Target, the LexA repressor of Posidoniimonas corsicana: MPTGPFLMPNSPLSRGQARILVALRRYITTHGYAPTLRELAARLGIRSPNGVLCHLKALERKGYLRRASHQARAITLHGAA

Starting antibody Fv, numbered sequentially along each chain: VH: QVQLQESGPGLVAPSQSLSITCTVSGFSLTDYTVNWVRQPPGKGLEWLGMIDSDGRTFYNSALKSRLSISKDNSKSQVFLKMNSLHTDDTARYYCAREKDYIPAYWGQGTTVTVSS VL: DIVLTQSPASLSASVGETVTITCRASGNLYLGLAWYQQKQGKSPQLLVYYTKYLDDGVPSRFSGSGSGTQYSLKINSLQPDDFGSYYCQHDLFPPTFGGGTKLEIK

Folding the sequences together gives this model.
């Protein structure tokens, strides 16, 4: 049963990936929209938006978020609203 | 050294307003989010709201109509105001600075009693 | 809003025992859970953040674990200084606290 009302699969997160997910949740809830890659990198103290993108792809593979290609502010968190 | 200290009125009558000041040191309010949390006697912790580094405010939805949070960055002070007090608002009120999005540095708290 | 349910509400244990306190969430927290200790008359003190990372200065006999909607705080080799109340808190907005667990040492 890969999807049930009280079961959600979770892959382990590194400390850095957990920090990024928390930063994303905070940004979305406080602004009402998703950050750009540049904005997220700035909030995390990460110099390169491409480095942030790599982490976002990993989080997406692990089922914590969804991203729409070619759209700014297109990150959607699963399970947080 | 990060420090926070709450200062409030002690005793307040029902239907009046509560004002509490959180004075901070060892960090700038332009860089960190400060949360307000209260604890009624013998009960658990209740998040009231927060003010982020940009000055945006967010509130516990059950209390939102009665709460106002503001700050003065130059004075290193954060303010909590609560209107239309009830005896159920009797509690110890805390301010806390976040570390990595988690309230980590807490003041000692100030007790406010709402009583006729 | 996410509701956190802590269990047990109170617990008595002897020095040297291992105890476990649980926190159940009404929705997935994605590892965004913290634990606090509050001793009588004192402010809450952060113990664990992001499920399992100890805050600075917290003894290694404390450990956090969990995922999804189920989280735990474990205290190995209980010491007299460990008595007090323990609260979980999630970092999903709006943040809320669990109802607390009072730990009494005999």
């Amino acid at each position: 049963m890969p999807t049930g009302p009280f079961l959600m699969p979770n892959s382990p997160l590194s400390r850095g990936q957990a920090r990024i997910l928390v930063a994303l949740r905070r940004y979305i809830t406080t602004h009402g929209y998703a950050p750009t890659l540049r904005e997220l990198a700035a909030r995390l103290g990460i110099r390169s938006p491409n480095g942030v993108l790599c982490h976002l792809k990993a989080l997406e593979r692990k089922g914590y978020l969804r991203r729409a290609s070619h759209q700014a502010r297109a990150i959607t968190l699963h399970g947080a609203a | 050294q990060v420090q926070l200290q709450e200062s409030g009125p002690g005793l307040v009558a029902p239907s009046q307003s509560l004002s509490i000041t959180c004075t901070v040191s060892g960090f700038s309010l332009t860089d960190y989010t400060v949360n307000w949390v209260r604890q009624p006697p013998g009960k658990g912790l209740e998040w009231l709201g927060m003010i982020d580094s940009d000055g945006r405010t967010f509130y516990n939805s059950a209390l939102k109509s009665r709460l106002s949070i503001s700050k003065d960055n130059s004075k290193s002070q954060v303010f909590l105001k609560m209107n239309s007090l009830h005896t159920d608002d009797t509690a110890r009120y805390y301010c806390a600075r976040e570390k990595d999005y988690i309230p980590a540095y807490w003041g000692q708290g100030t007790t406010v009693t709402v009583s006729s | 809003d996410i509701v956190l349910t802590q269990s047990p509400a109170s617990l008595s244990a002897s020095v040297g025992e291992t105890v476990t306190i649980t926190c159940r969430a009404s929705g997935n927290l994605y590892l965004g859970l913290a634990w606090y200790q509050q001793k009588q008359g004192k402010s809450p003190q952060l113990l664990v953040y992001y499920t399992k990372y100890l805050d600075d200065g917290v003894p290694s006999r404390f450990s956090g674990s969990g995922s999804g909607t189920q989280y735990s705080l474990k205290i190995n080799s209980l010491q007299p200084d460990d008595f007090g109340s323990y609260y979980c808190q999630h970092d999903l907005f709006p943040p809320t606290f669990g109802g607390g667990t009072k730990l009494e040492i005999k």

All structures and binding outcomes here are predicted rather than measured.

## Step 1: VL G32P

VL G32P, in CDR-L1, improves predicted binding, and the variant becomes the current lead. Glycine grazes target R25, whereas proline grazes target V22, and VL D91 loses its R25 salt bridge and its packing against V22. These contacts do not explain the gain; proline may help by stiffening the loop.

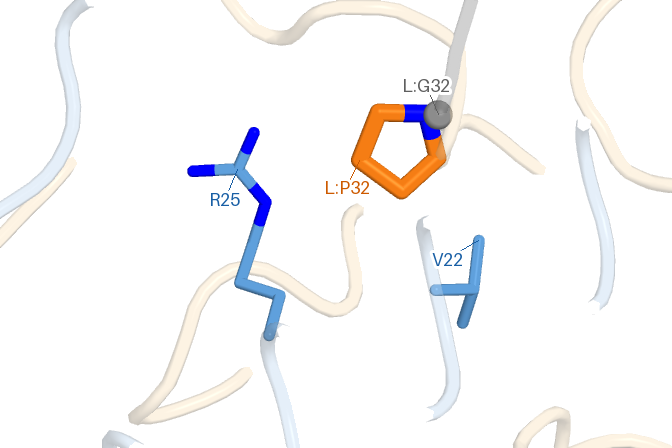
VL G32P near target V22 and R25, with the old side chain gray, the new one orange and target residues blue. Each close-up shows one of several predicted models, with close polar atoms joined by dashes; the text counts only contacts that most of the models share.

## Step 2: VL L31A/Y49R/L92I/F93L

With VL L31A/Y49R/L92I/F93L, predicted binding is unchanged, and the set is not kept. Alanine gives up leucine's packing against target L13 and A18, and the new framework arginine sits near the like-charged target R15. In CDR-L3, VL I92 still meets target R25, while VL L93 reaches R26 as well as T29. Gains and losses may cancel.

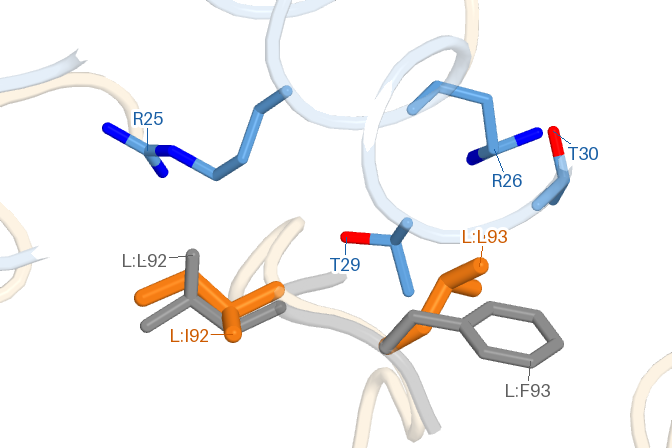
VL L92I/F93L beside target R25, R26, T29 and T30.

## Step 3: VH Y101D

VH Y101D, in CDR-H3, gives an equivalent predicted binder, so the current lead stands. Aspartate keeps tyrosine's contacts with target V22 and R26, including a backbone hydrogen bond, and adds a salt bridge to R26. Losing the target A23 contact and the salt bridge from VH D54 to target R43 may offset this.

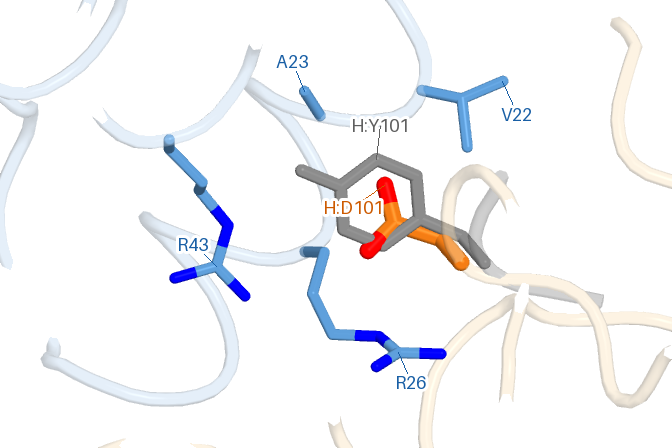
VH Y101D with target V22, A23, R26 and R43.

## Step 4: VH D54G/Y101D and VL P32D/Y53F

Combining VH D54G/Y101D with VL P32D/Y53F greatly reduces predicted binding, and the variant is discarded. The model cannot place it reliably, so its contacts are unknown. The substitutions remove the carboxylate paired with target R43, the hydroxyl bonded to the target R15 backbone and the proline gained in step 1. No single one can be blamed.

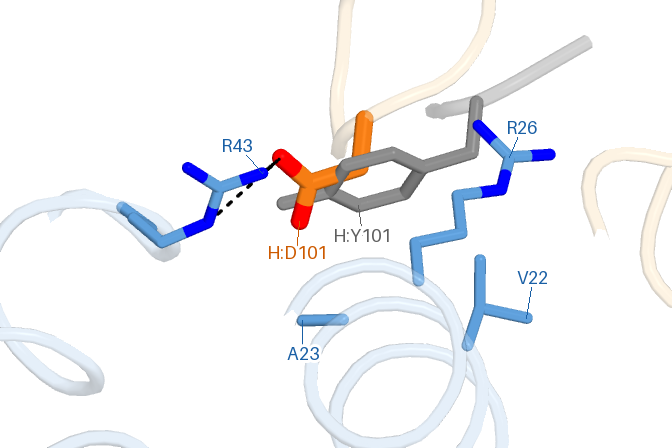
VH Y101D, one substitution of this set, near target V22, A23, R26 and R43.

## Step 5: VL Y30Q/Y49K/Y53W/L92V

VL Y30Q/Y49K/Y53W/L92V leaves predicted binding about the same and is not adopted. Glutamine only skims target H78 and G79, where tyrosine rested, and valine loosens the contact with target R25. Tryptophan lies against target R15 without the former hydrogen bond, while lysine brings a like charge nearby. These positions appear tolerant.

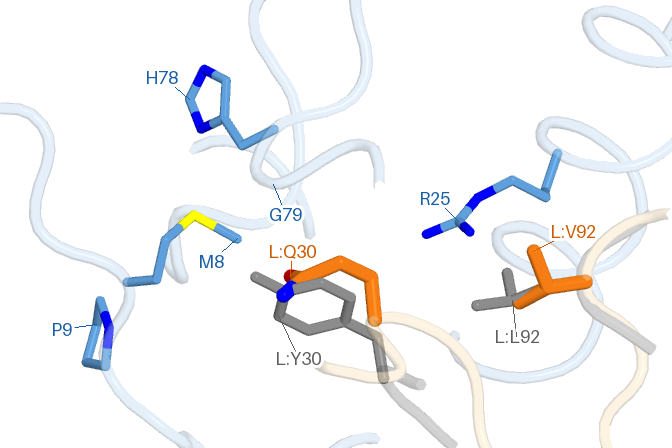
VL Y30Q/L92V among target M8, R25, H78 and G79.

## Step 6: VL Y53F

By the model, VL Y53F in CDR-L2 is about as likely to bind as the current lead, which stays. The ring still lies against target R15 but cannot hydrogen-bond to its backbone, suggesting that the hydroxyl contributes little.

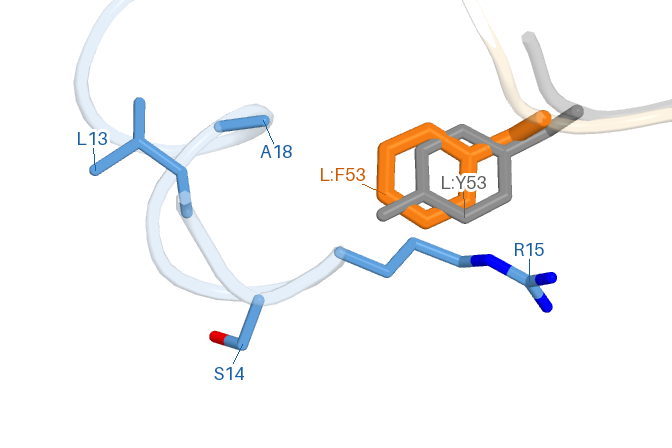
VL Y53F beside target L13, S14, R15 and A18.

## Step 7: VH Y101D and VL D91A/F93P/P95M

VH Y101D with VL D91A/F93P/P95M yields a better predicted binder, which becomes the current lead. The new contacts converge on target R26. VH D101 adds a salt bridge to it and VH T33 a hydrogen bond. VL P93 keeps phenylalanine's contact with target T29 and joins VL L92 against R26, which VL A91 and M95 touch lightly. VH D54 loses its salt bridge to target R43.

Arginine suits such a surround, with polar partners for its charged tip and nonpolar ones for its stem. Since VH Y101D alone was neutral, the gain probably needs the CDR-L3 substitutions, though none is isolated.

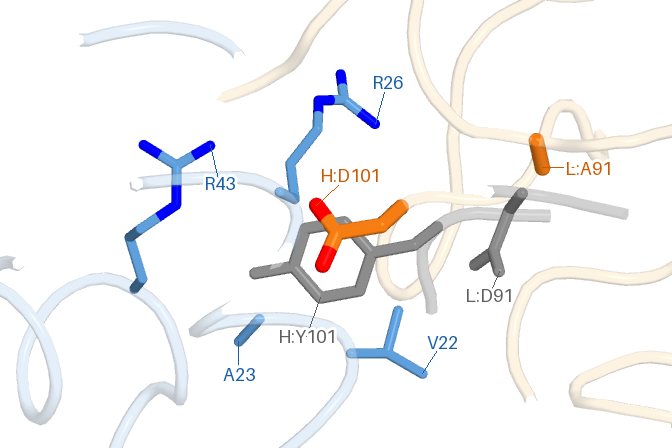
VH Y101D and VL D91A with target V22, A23, R26 and R43.

## Step 8: VH P103I

Predicted binding is unchanged by VH P103I in CDR-H3, and proline stays. Neither residue makes lasting contact with the target. The hydrogen bond from VH T33 to target R26 disappears at no evident cost.

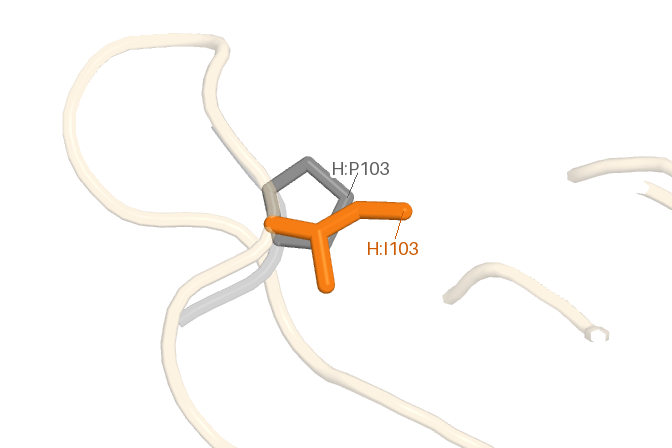
VH P103I, with no target residue close enough to draw.

## Step 9: VL Y53F

Repeated on the current lead, VL Y53F again leaves predicted binding level and is not kept. The lost hydrogen bond is now to the target L13 backbone, and phenylalanine rests against A18 as well as R15. The ring alone seems sufficient.

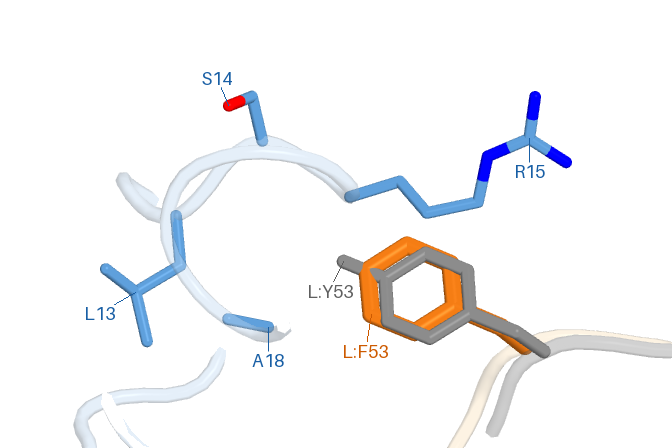
VL Y53F near target L13, S14, R15 and A18.

## Step 10: VL Y30V

VL Y30V, in CDR-L1, makes neither a better nor a poorer predicted binder, so tyrosine remains. Valine trades contact with target A80 for R25 and Y64, while VL L31 loses its packing against target L13. An aromatic ring appears unnecessary here.

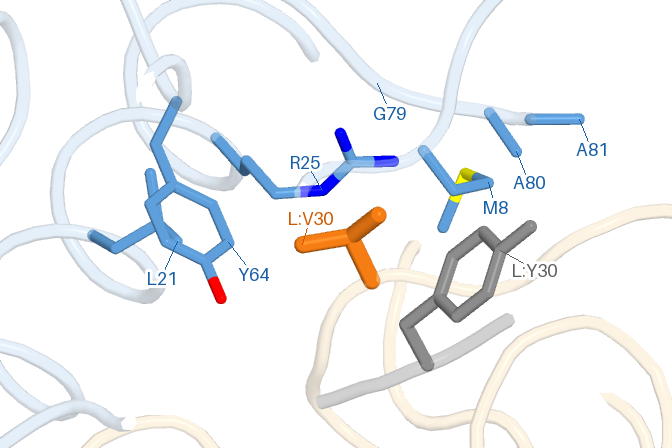
VL Y30V among target L21, R25, Y64 and A80.

## Step 11: VH E98S and VL Y30G/Y50N/Y53M

With VH E98S and VL Y30G/Y50N/Y53M, the design is far less likely to bind, by the model, and is dropped. No dependable complex emerges. In the current lead, VH E98 forms a salt bridge with target R26, and VL Y50 covers target A18, R19 and V22. Losing either is a plausible cause, since VL positions 30 and 53 tolerate other substitutions, but the effects cannot be separated.

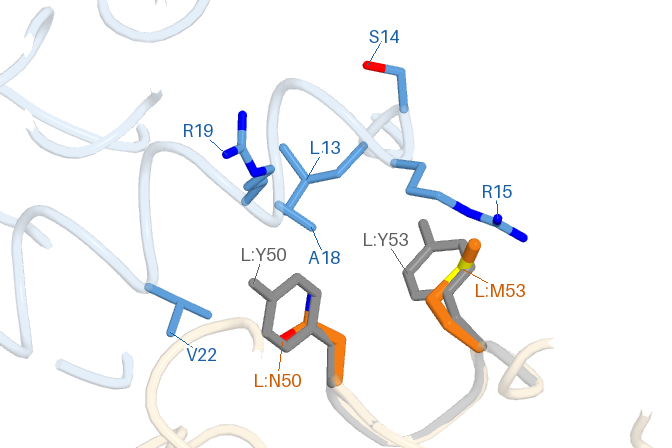
VL Y50N/Y53M laid onto the current lead's pose, near target L13, R15, A18, R19 and V22.

## Step 12: VH T33Y

VH T33Y, in CDR-H1, leaves predicted binding unchanged and is not carried forward. Tyrosine replaces threonine's hydrogen bond to target R26 with one to R43 and lies against both arginines. VH M50 loses its packing against R26, possibly balancing the gain.

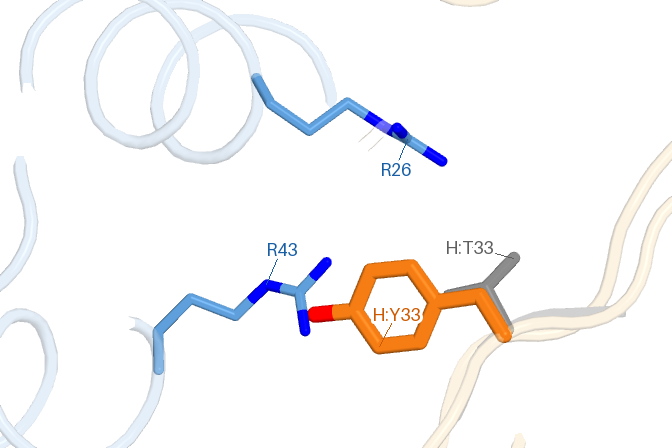
VH T33Y with target R26 and R43.

## Step 13: VL P32E

VL P32E gives a comparable predicted binder, and proline is retained. Where proline only brushes target R25, glutamate forms a salt bridge with it and also meets V22. However, VL L31 loses its packing against target L13 and A18, so the charge pair may come at the expense of nonpolar contact.

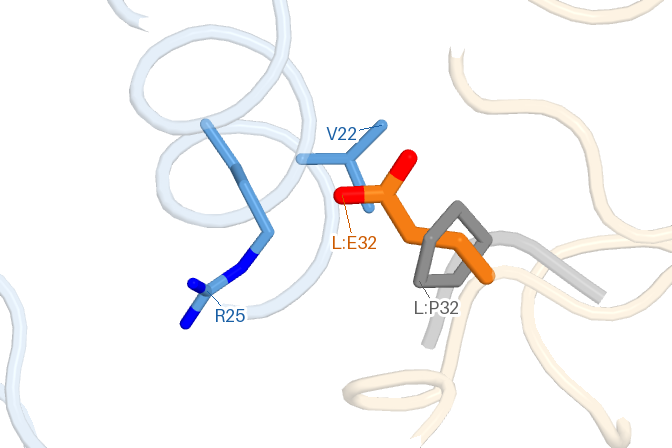
VL P32E beside target V22 and R25.

## Step 14: VH D100Q

After VH D100Q in CDR-H3, predicted binding holds steady and the current lead stands. Neutral glutamine stays against target R19 without aspartate's salt bridge, which suggests that this charge pair is dispensable.

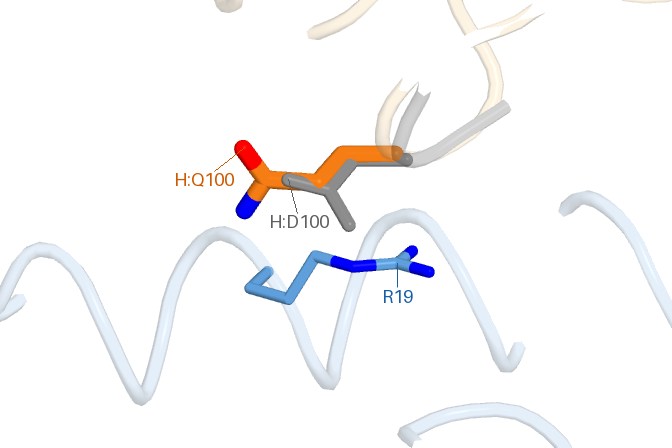
VH D100Q next to target R19.

## Step 15: VL L92M

VL L92M makes no clear difference to predicted binding and is set aside. Methionine keeps leucine's contacts with target R25 and R26 and extends to T29, while VH T33 loses its hydrogen bond. Either nonpolar side chain seems adequate.

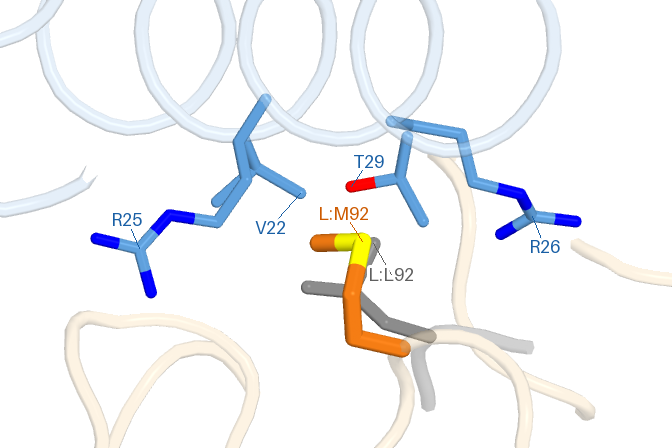
VL L92M near target V22, R25, R26 and T29.

## Step 16: VH D101Y

The reversion VH D101Y leaves predicted binding unchanged, so aspartate stays. Tyrosine gives up the salt bridge to target R26 but keeps the backbone hydrogen bond, regains A23 and bonds to the R43 backbone. VH D54 again pairs with target R43. This points further to CDR-L3 as the source of the gain in step 7.

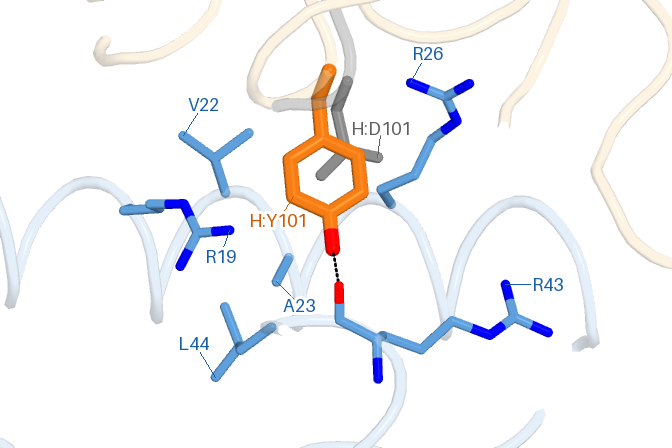
VH D101Y with target V22, A23, R26 and R43.

## Step 17: VH D101E and VL Y30Q/Y50L/L92V

VH D101E with VL Y30Q/Y50L/L92V produces a poorer predicted binder and is rejected. Glutamate pairs with target R43 as well as R26, glutamine hydrogen-bonds to target R25, and leucine and valine keep their predecessors' partners. These contacts do not explain the decline. It may reflect the missing VL Y50 ring or losses elsewhere: VH T33 and M50 disengage from target R26, and VL L31 from target L13, although each such loss is tolerated in earlier steps.

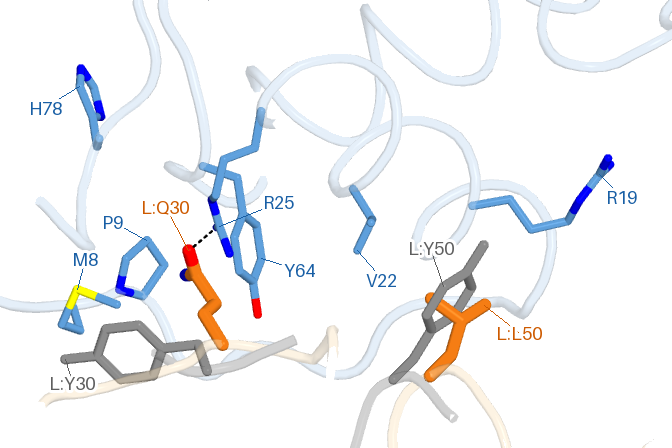
VL Y30Q/Y50L among target M8, R19, V22, R25 and Y64.

## The resulting design

The best design is the current lead from step 7, carrying VH Y101D and VL G32P/D91A/F93P/P95M. Its predicted binding is greatly improved over the start, and its interface is modelled with moderate confidence.

Final sequence: VH: QVQLQESGPGLVAPSQSLSITCTVSGFSLTDYTVNWVRQPPGKGLEWLGMIDSDGRTFYNSALKSRLSISKDNSKSQVFLKMNSLHTDDTARYYCAREKDDIPAYWGQGTTVTVSS VL: DIVLTQSPASLSASVGETVTITCRASGNLYLPLAWYQQKQGKSPQLLVYYTKYLDDGVPSRFSGSGSGTQYSLKINSLQPDDFGSYYCQHALPPMTFGGGTKLEIK

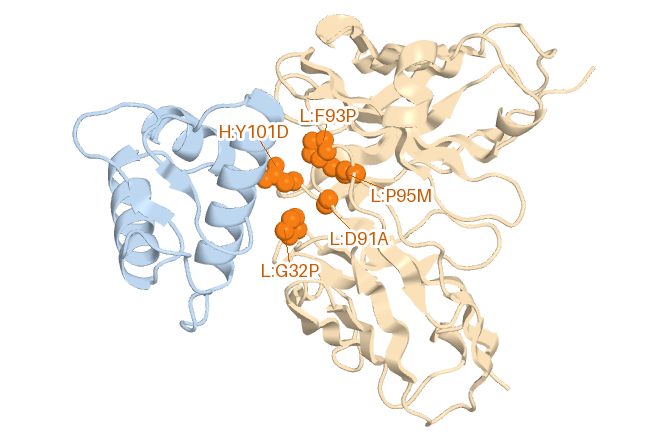
The whole final complex, with the target pale blue, the binder pale orange and side chains that differ from the start as orange spheres.

## What the predictions favor

The predictions favor enclosing R26 on the target's arginine-rich helix. Acidic VH E98 and D101 supply countercharge, although tyrosine serves equally at VH 101, while nonpolar VH M50, VL L92 and VL P93 supply packing. VL A91, P93 and M95 are supported as a set. Along the helix, aliphatic VL L31 and aromatic VL Y50 cover target A18 and V22, and a ring at VL 53 meets target R15. At VL 32, proline outperforms glycine, and glutamate does about as well as proline.

VL 30, VH 33 and VH 100 accept the single substitutions tried, and extra salt bridges alone bring no predicted gain. The changes to avoid are known only in combination: the sets that replace VL Y50, especially the one also removing VH E98, and the set containing VH D54G and VL P32D.